A phenylalanine sits in a loop of this target, between a pair of aspartates and a pair of prolines, offering a binder a greasy ring right beside a patch of negative charge. The target is a DUF2158 domain-containing protein from Nitrospinaceae, possibly just one domain of it, and the binder is an antibody Fv.

Target sequence: MLCMKVKVGDCLYEPLSRNNGEVTQIINHPNGKLVTVRWRVDDFPPHDTEHFYSKLIKSIKKGELEYSPGPDNQPH

Starting design: VH: QVQLQESGGGLVQPRGSLKLSCAASGFTFSDYVMNWVRQAPGKGLEWVARIRYKAYNYATYYADSVRDRFTISRDDSQSMLYLQMNNLKTEDTGIYYCVRGMGEDLKEYWGQGTTLTVSS VL: DIQLTQSPSSLAVSAGEKVTMNCKSSQNILGEHDDKNYLAWYRQKPGQSPKLLIYWASTRASGVPDRFTGSGSGTDFTLTISSVQAEDLAVYYCKQQFNLSTFGGGTKLEIK

This is the structural model for those sequences.
């Protein structure tokens, strides 16, 4: 069974917009973990969004976001 | 001060080829997404092509109207942006602008343009 | 390609009047995961290169007067000039960059 665990430094890609994101922070919150993503979009300044961890995982499982480990989170 | 200077426009016959250049200065060229935008005489703006920088493997994107005929490229060591244009058509006539997207300075820069005329 | 339709194609107003112009996208350009509208507005004065006015649908670019206001979301966007000045004589373009980039056809603003 493959378990998905999103970590700081991991990368996100949104195929519809070709937008690239990096997970910059994960913090505990009373209603669950909050994940901060920094998006880098062509021609526009970078910006941050916050997501509940569970909602982010659902978007990845639906294929709305593509997830890859960041450089420091690669398997040995 | 940021400067973008286009060159290489001129008069070309249909089905001909031409290469446009854009010399960039006043910023770290290798950190920016770059674009070509054109404007036919008396007409609106049309985005032509985009090239990303090294972190994105220099990915390129094209408008359907120029796909397979135009090639955007860059030389980061010389701070140059290029547009190779092949199989030119009369509808390619217009002013071609070099455009730097926004970065941390929250500013977008446009050159003054270079004019391409495709005519028999 | 995502198509942008601007309206009206032209209009004329007196200095000091309020102007509203519209841009409609053929598809939703609100980023589902970043909550940003991938829409910008440009002004092109006669004989000049275009200048960015608004990005992210509603954020004024550096140095742009606050009489320019961008609004809207999803598919319907508006540029408002609250008190038109003589130097606002120009063609105004919207641009999307949700997928590739596309400009609208422009709205020509004339001052009576």
């Amino acid at each position: 069974m493959l378990c998905m665990k999103v970590k700081v430094g991991d990368c996100l890609y949104e195929p519809l917009s070709r937008n690239n994101g990096e997970v910059t922070q994960i913090i505990n919150h009373p209603n669950g973990k909050l994940v901060t993503v920094r998006w880098r979009v062509d021609d526009f300044p970078p910006h941050d969004t916050e997501h509940f961890y569970s909602k982010l995982i659902k978007s990845i499982k639906k294929g709305e976001l593509e997830y890859s480990p960041g450089p420091d989170n690669q398997p040995h | 001060q940021v400067q973008l200077q286009e060159s290489g426009g001129g008069l070309v016959q249909p089905r001909g080829s031409l290469k446009l250049s854009c010399a960039a200065s006043g910023f770290t060229f290798s950190d920016y997404v770059m674009n070509w935008v054109r404007q036919a005489p008396g007409k609106g703006l049309e985005w032509v092509a985009r090239i990303r920088y090294k972190a994105y493997n220099y990915a390129t994107y094209y408008a359907d109207s120029v796909r397979d005929r135009f090639t955007i490229s860059r030389d980061d060591s010389q701070s140059m942006l290029y547009l190779q244009m092949n199989n030119l058509k009369t509808e390619d006539t217009g002013i071609y602008y070099c455009v730097r997207g926004m970065g941390e300075d929250l500013k977008e820069y446009w050159g003054q343009g270079t004019t391409l005329t495709v005519s028999s | 390609d995502i198509q942008l339709t601007q309206s009206p194609s032209s209009l004329a107003v007196s200095a000091g009047e309020k102007v509203t112009m519209n841009c409609k996208s053929s598809q939703n350009i609100l980023g589902e995961h970043d909550d940003k509208n991938y829409l910008a507005w440009y002004r092109q004065k006669p004989g000049q290169s275009p200048k960015l006015l608004i990005y992210w649908a509603s954020t004024r670019a550096s140095g742009v007067p606050d009489r320019f206001t961008g609004s809207g979301s999803g598919t319907d966007f508006t540029l408002t000039i609250s008190s038109v000045q003589a130097e606002d004589l120009a063609v105004y373009y919207c641009k999307q960059q949700f997928n590739l980039s596309t400009f609208g056809g422009g709205t020509k603003l004339e001052i009576k």

Residues are numbered sequentially along each chain, rather than by an antibody scheme. Binder residues are marked heavy or light, and all others belong to the target. Every structure and change in binding described here was computed, and none was checked by experiment.

At the start, the heavy chain faced the aspartates, Asp42 and Asp43, while both chains gathered around the phenylalanine, Phe44. Light CDR-L1 reached across to Glu14, His47 and Glu64. Each variant was built on and compared with the reference, the best design up to that point.

The first variant changed light Leu39 to Ile, a CDR-L1 residue that only grazed Phe44. Predicted binding stayed about level, and the reference was kept. Isoleucine grazed the same ring, so this peripheral spot seemed indifferent to the choice between two similar hydrophobic side chains.

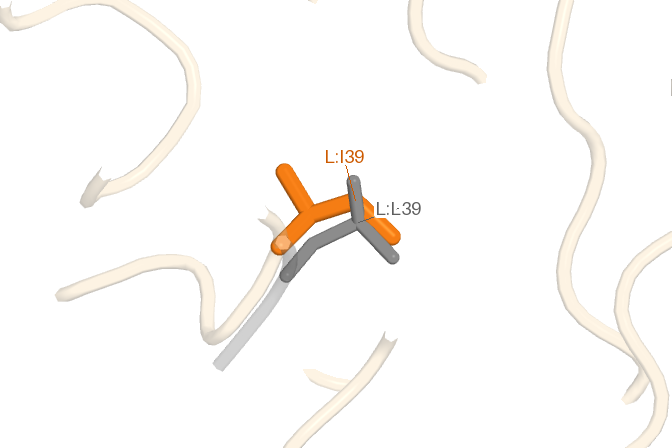
Light Leu39 to Ile, with the old side chain in gray and the new in orange; target residues, blue in the close-ups, are too distant to be drawn here. Dashes in these pictures mark polar contacts in a single prediction; a bond that most other predictions lack is treated as absent in the text.

Two CDR-L1 edits came next, light His33 to Phe and light Asp35 to Pro. The histidine hydrogen-bonded to Glu14 and Ser59 and rested against Trp39, Glu64 and Leu65, while the aspartate had no lasting contact. The pair was predicted to diminish binding. Phenylalanine lay against Trp39, His51, Ser59 and Leu65, but its ring could not supply the hydrogen bonds. That loss was a plausible cause, though the proline, which brushed Thr49, may also have constrained the loop.

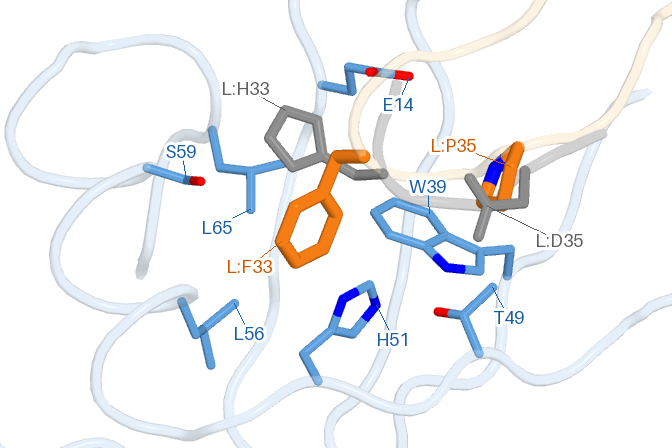
Light His33 to Phe and light Asp35 to Pro, with target residues including Glu14, Trp39, Ser59 and Leu65.

Another variant combined heavy Arg50 to Phe with light Trp56 to Val. The arginine, in CDR-H2, leaned on Asp42 and formed a salt bridge with Asp43; the tryptophan, in CDR-L2, covered Val41, Phe44 and His47. These edits were predicted to destabilize the complex severely, and no reliable bound arrangement emerged. Removing a countercharge and a broad aromatic surface at once probably undermined both sides of the target loop.

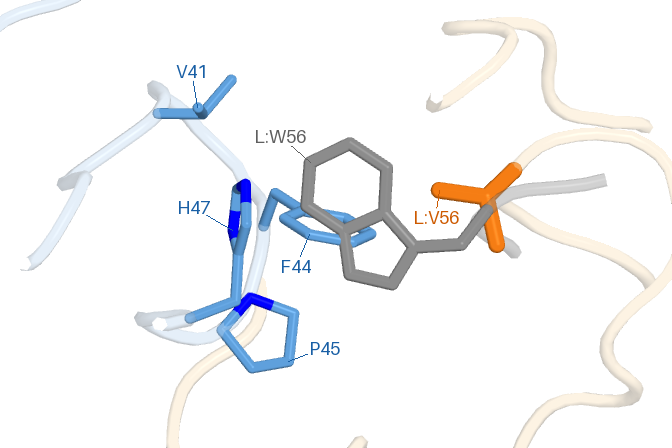
Light Trp56 to Val, beside Val41, Phe44, Pro45 and His47.

Light Glu32 to Leu altered a CDR-L1 residue whose carboxylate lay near that of Glu64. This edit was predicted to boost binding, and the variant became the reference. Leucine made only glancing contact with Glu14, so relief of charge repulsion was a likelier explanation than new packing. Elsewhere, heavy Arg50 gained a salt bridge with Asp42, while light Asp34 lost its hydrogen bond to Asn19.

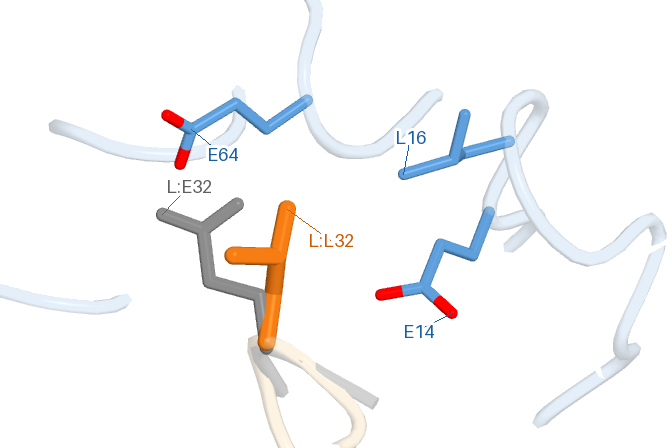
Light Glu32 to Leu, with Glu14, Leu16 and Glu64.

With light Leu32 in place, heavy Asn35 to Arg was paired with light Tyr38 to Glu. The CDR-H1 asparagine hydrogen-bonded to Asp43, and the CDR-L1 tyrosine hydrogen-bonded to Asn19 while lying against Val41. Predicted binding diminished sharply. The new arginine formed a salt bridge with Asp43, but heavy Arg50 lost its own, and heavy Glu108 ended up near that aspartate. Glutamate kept the bond to Asn19 without covering Val41. The variant appeared to have traded one salt bridge for another while giving up packing.

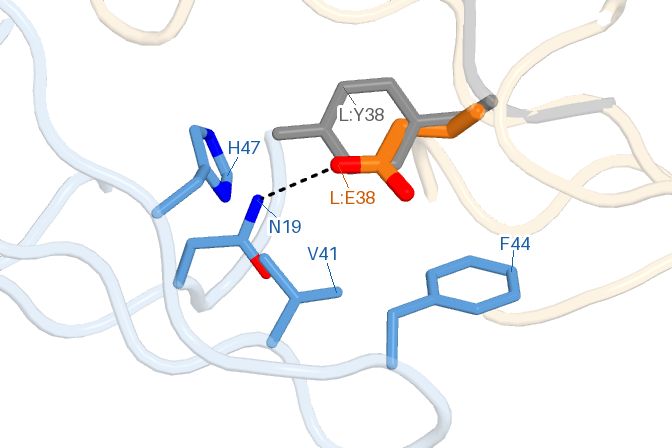
Light Tyr38 to Glu, among Asn19, Val41, Phe44 and His47.

Light Tyr38 to Gln was then tried with light Asp34 to Gln. The tyrosine had its Asn19 and Val41 contacts, and the aspartate, also in CDR-L1, touched and hydrogen-bonded to His47. Together they were predicted to destabilize the complex. Light Gln34 found hydrogen bonds to Glu14 and Ser17, but light His33 lost its side-chain bonds to Glu14 and Ser59, and light Gln38 hardly reached its neighbors. The new polar contacts seemingly did not repay what was displaced.

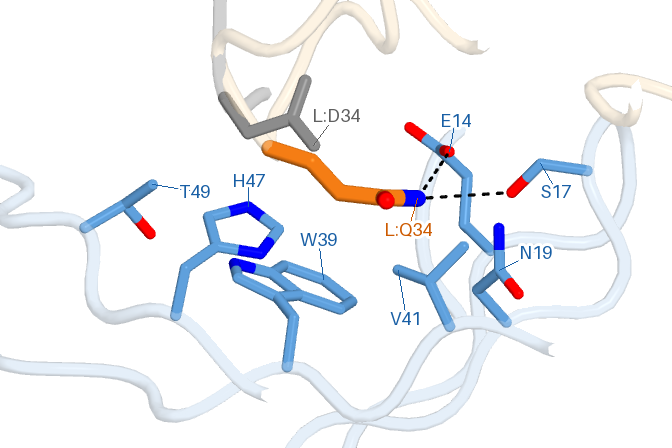
Light Asp34 to Gln, with target residues including Glu14, Ser17, Asn19 and His47.

In CDR-H2, heavy Arg52 to Tyr was combined with heavy Tyr56 to Asp. The arginine bridged two parts of the target, forming a salt bridge with Asp42 and a hydrogen bond to the Arg18 backbone. The tyrosine rested on Asn20 and Arg40. The prediction was a greatly destabilized complex, with no dependable placement of the antibody. Losing a positive charge and adding a negative one probably suited this acidic region poorly.

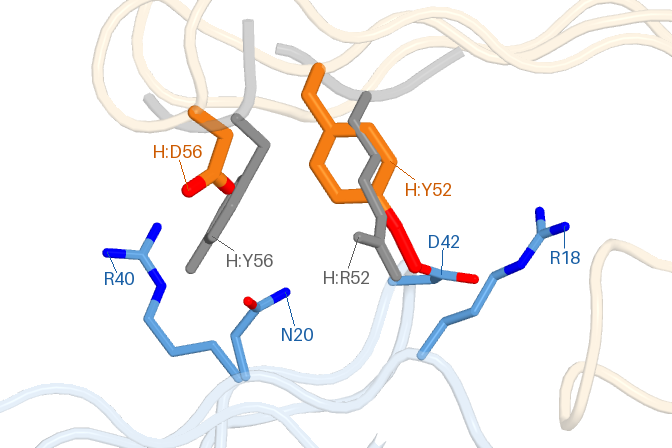
Heavy Arg52 to Tyr and heavy Tyr56 to Asp, with Arg18, Asn20, Arg40 and Asp42.

Heavy Val33 to His changed a CDR-H1 residue that sat against Asp42, and light Trp56 to Leu replaced the ring over Val41, Phe44 and His47. This combination was predicted to diminish binding substantially. Histidine added a hydrogen bond to Asp42, but leucine merely skimmed Phe44. As with valine earlier, a smaller hydrophobic residue seemed a poor substitute for tryptophan, although neither was tested alone.

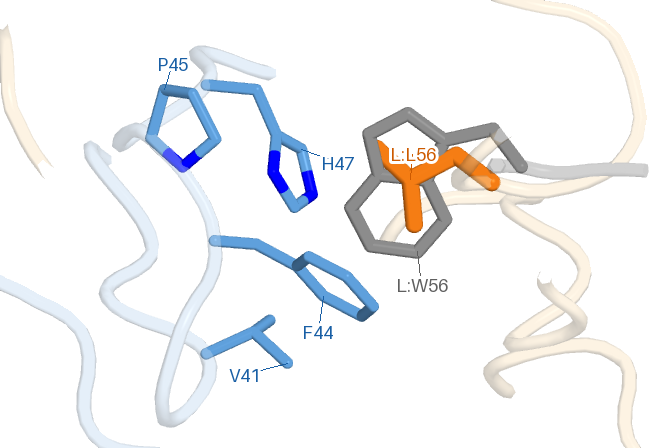
Light Trp56 to Leu, beside Val41, Phe44, Pro45 and His47.

The next variant joined heavy Gly101 to Phe, at a CDR-H3 position scarcely touching Asp43, with light Tyr38 to Val, again replacing the partner of Asn19 and Val41. A large destabilization was predicted. Phenylalanine pressed against Asp43, and the backbone hydrogen bond from heavy Met102 shifted from Asp43 to Phe44. Valine touched Phe44 but neither of the tyrosine's partners. Crowding in CDR-H3, the missing tyrosine or both could have been responsible.

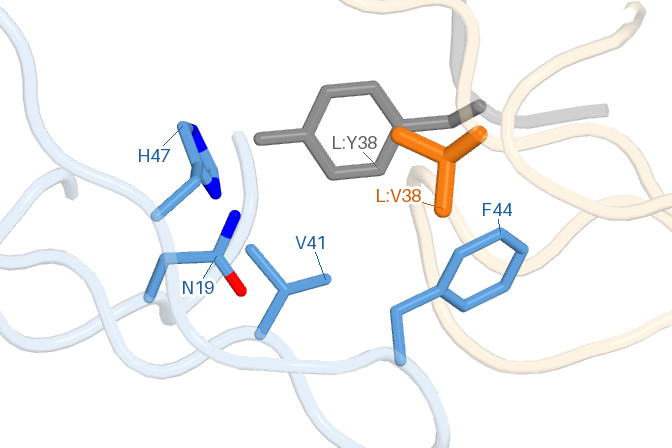
Light Tyr38 to Val, among Asn19, Val41, Phe44 and His47.

Heavy Ala55 to Lys came together with light Phe98 to Leu. The CDR-H2 alanine had no persistent contact, and the CDR-L3 phenylalanine rested on Leu16. The pair was predicted to stabilize the complex, and both edits entered the reference. Lysine just reached Glu22, while leucine lightly touched Leu16 and Ser17. Attraction between lysine and glutamate may have helped, but such faint contacts explained little, and neither edit could be credited separately.

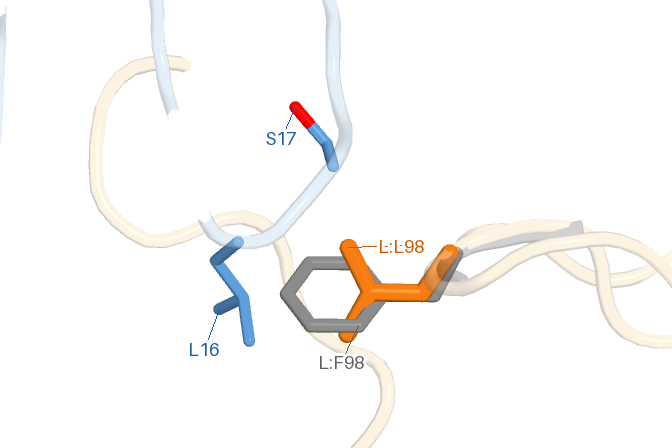
Light Phe98 to Leu, next to Leu16 and Ser17.

On that background, heavy Arg50 to Ser was paired with light Tyr55 to Glu. The arginine now formed salt bridges with Asp42 and Asp43, and the framework tyrosine lay against Phe44 and Pro45. Binding was predicted to diminish drastically, and the bound geometry was uncertain. The aspartates presumably missed their countercharge, while a carboxylate was a poor match for the nonpolar rings beside them.

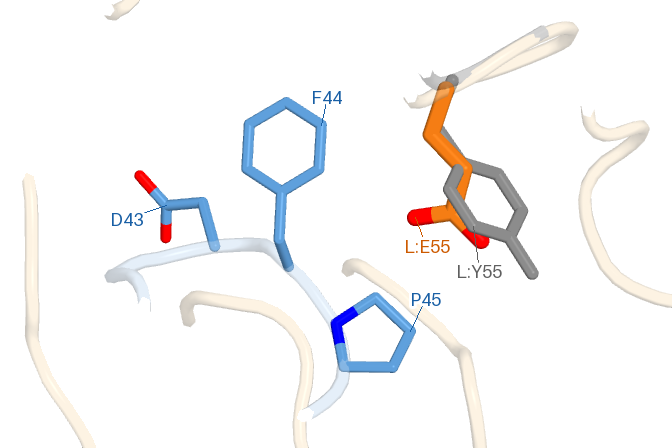
Light Tyr55 to Glu, with Asp43, Phe44 and Pro45.

Heavy Arg52 to His replaced the link to Asp42 and the Arg18 backbone, and light Lys36 to Phe changed a CDR-L1 residue resting on His47. Together they were predicted to destabilize the complex strongly, leaving no trustworthy structure to inspect. Histidine is shorter than arginine and mostly uncharged, so it probably could not maintain the link; the phenylalanine's share was unknown.

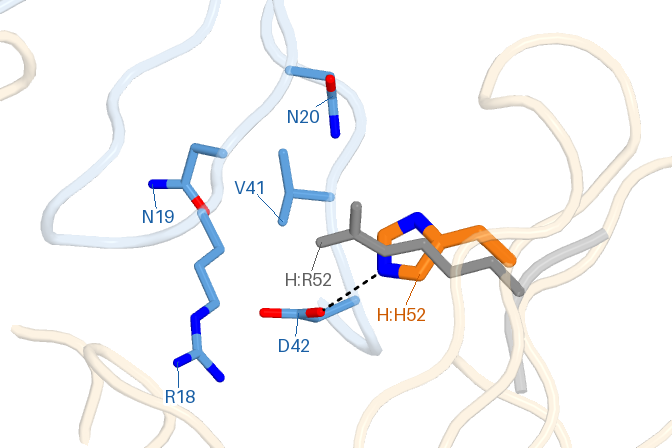
Heavy Arg52 to His, with Arg18, Asn19, Asn20, Val41 and Asp42.

Light Gln97 to Ala trimmed a CDR-L3 side chain that hydrogen-bonded to Asp43 and the Asp42 backbone and touched Phe44. Predicted binding was essentially unchanged, so the reference stood. Alanine kept the Phe44 contact, and light Tyr38 gained one. The glutamine's hydrogen bonds apparently added little on balance, perhaps because the aspartates had other partners.

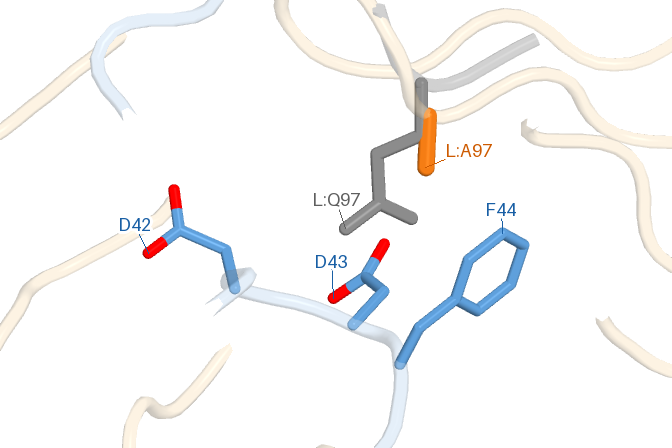
Light Gln97 to Ala, beside Asp42, Asp43 and Phe44.

Heavy Arg52 to Gly removed the side chain spanning Asp42 and the Arg18 backbone, with no accompanying edit. This alone was predicted to diminish binding severely, and no convincing complex formed. Glycine may also have loosened the loop, but the similar results with tyrosine and histidine pointed to a need for arginine's charge and reach.

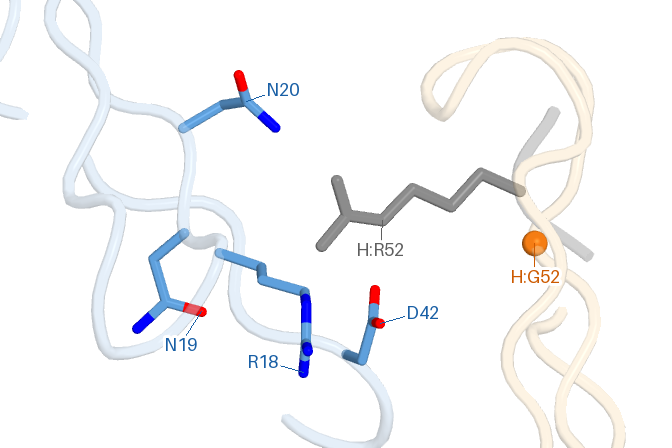
Heavy Arg52 to Gly, with Arg18, Asn19, Asn20 and Asp42.

Light Gln97 to Ala returned alongside light Leu30 to Ile. The glutamine had its contacts with Asp42, Asp43 and Phe44, whereas the CDR-L1 leucine had no regular target partner. This variant was predicted to boost binding and became the reference. Alanine again touched Phe44, isoleucine stayed clear of the target, and light His33 gained packing against Glu14. Since the alanine alone had been neutral, the gain probably involved isoleucine, by itself or in combination. The contacts did not reveal how.

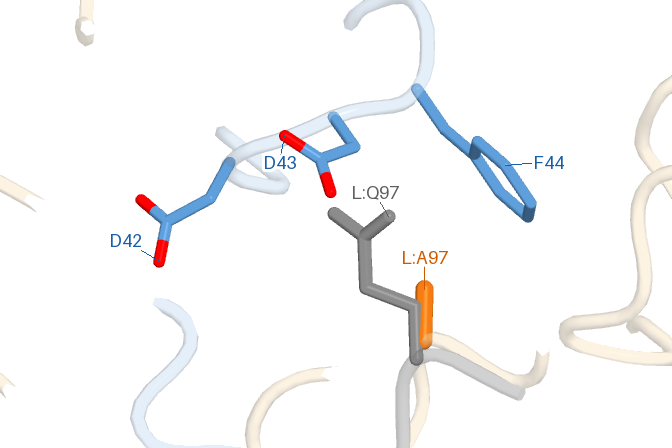
Light Gln97 to Ala in the variant that also carried light Leu30 to Ile, with Asp42, Asp43 and Phe44.

That variant was the best overall, with a confidently modelled interface and far stronger predicted binding than the start. It carried heavy Ala55 to Lys, light Leu30 to Ile, light Glu32 to Leu, light Gln97 to Ala and light Phe98 to Leu.

Final design: VH: QVQLQESGGGLVQPRGSLKLSCAASGFTFSDYVMNWVRQAPGKGLEWVARIRYKKYNYATYYADSVRDRFTISRDDSQSMLYLQMNNLKTEDTGIYYCVRGMGEDLKEYWGQGTTLTVSS VL: DIQLTQSPSSLAVSAGEKVTMNCKSSQNIIGLHDDKNYLAWYRQKPGQSPKLLIYWASTRASGVPDRFTGSGSGTDFTLTISSVQAEDLAVYYCKQALNLSTFGGGTKLEIK

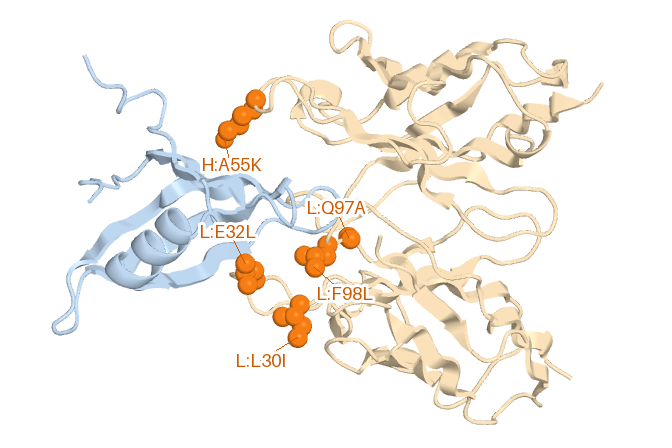
The whole final complex, with the target in pale blue, the binder in pale orange and side chains that differ from the start as orange spheres.

For this target, the predictions favor long, positive side chains facing Asp42 and Asp43. The clearest case is heavy Arg52, supported by a single edit; the evidence for heavy Arg50 comes from paired edits. Paired edits also favor keeping broad aromatics at light Tyr38, Tyr55 and Trp56 around Val41, Phe44, Pro45 and His47, and a hydrogen-bonding ring at light His33 for Glu14 and Ser59. Light position 97 can be small, and the gains came from changes near the edges, most clearly an uncharged residue at light position 32. The things to avoid are negative charge near Glu64, added bulk against the aspartates, and giving up established packing or salt bridges for a new polar contact.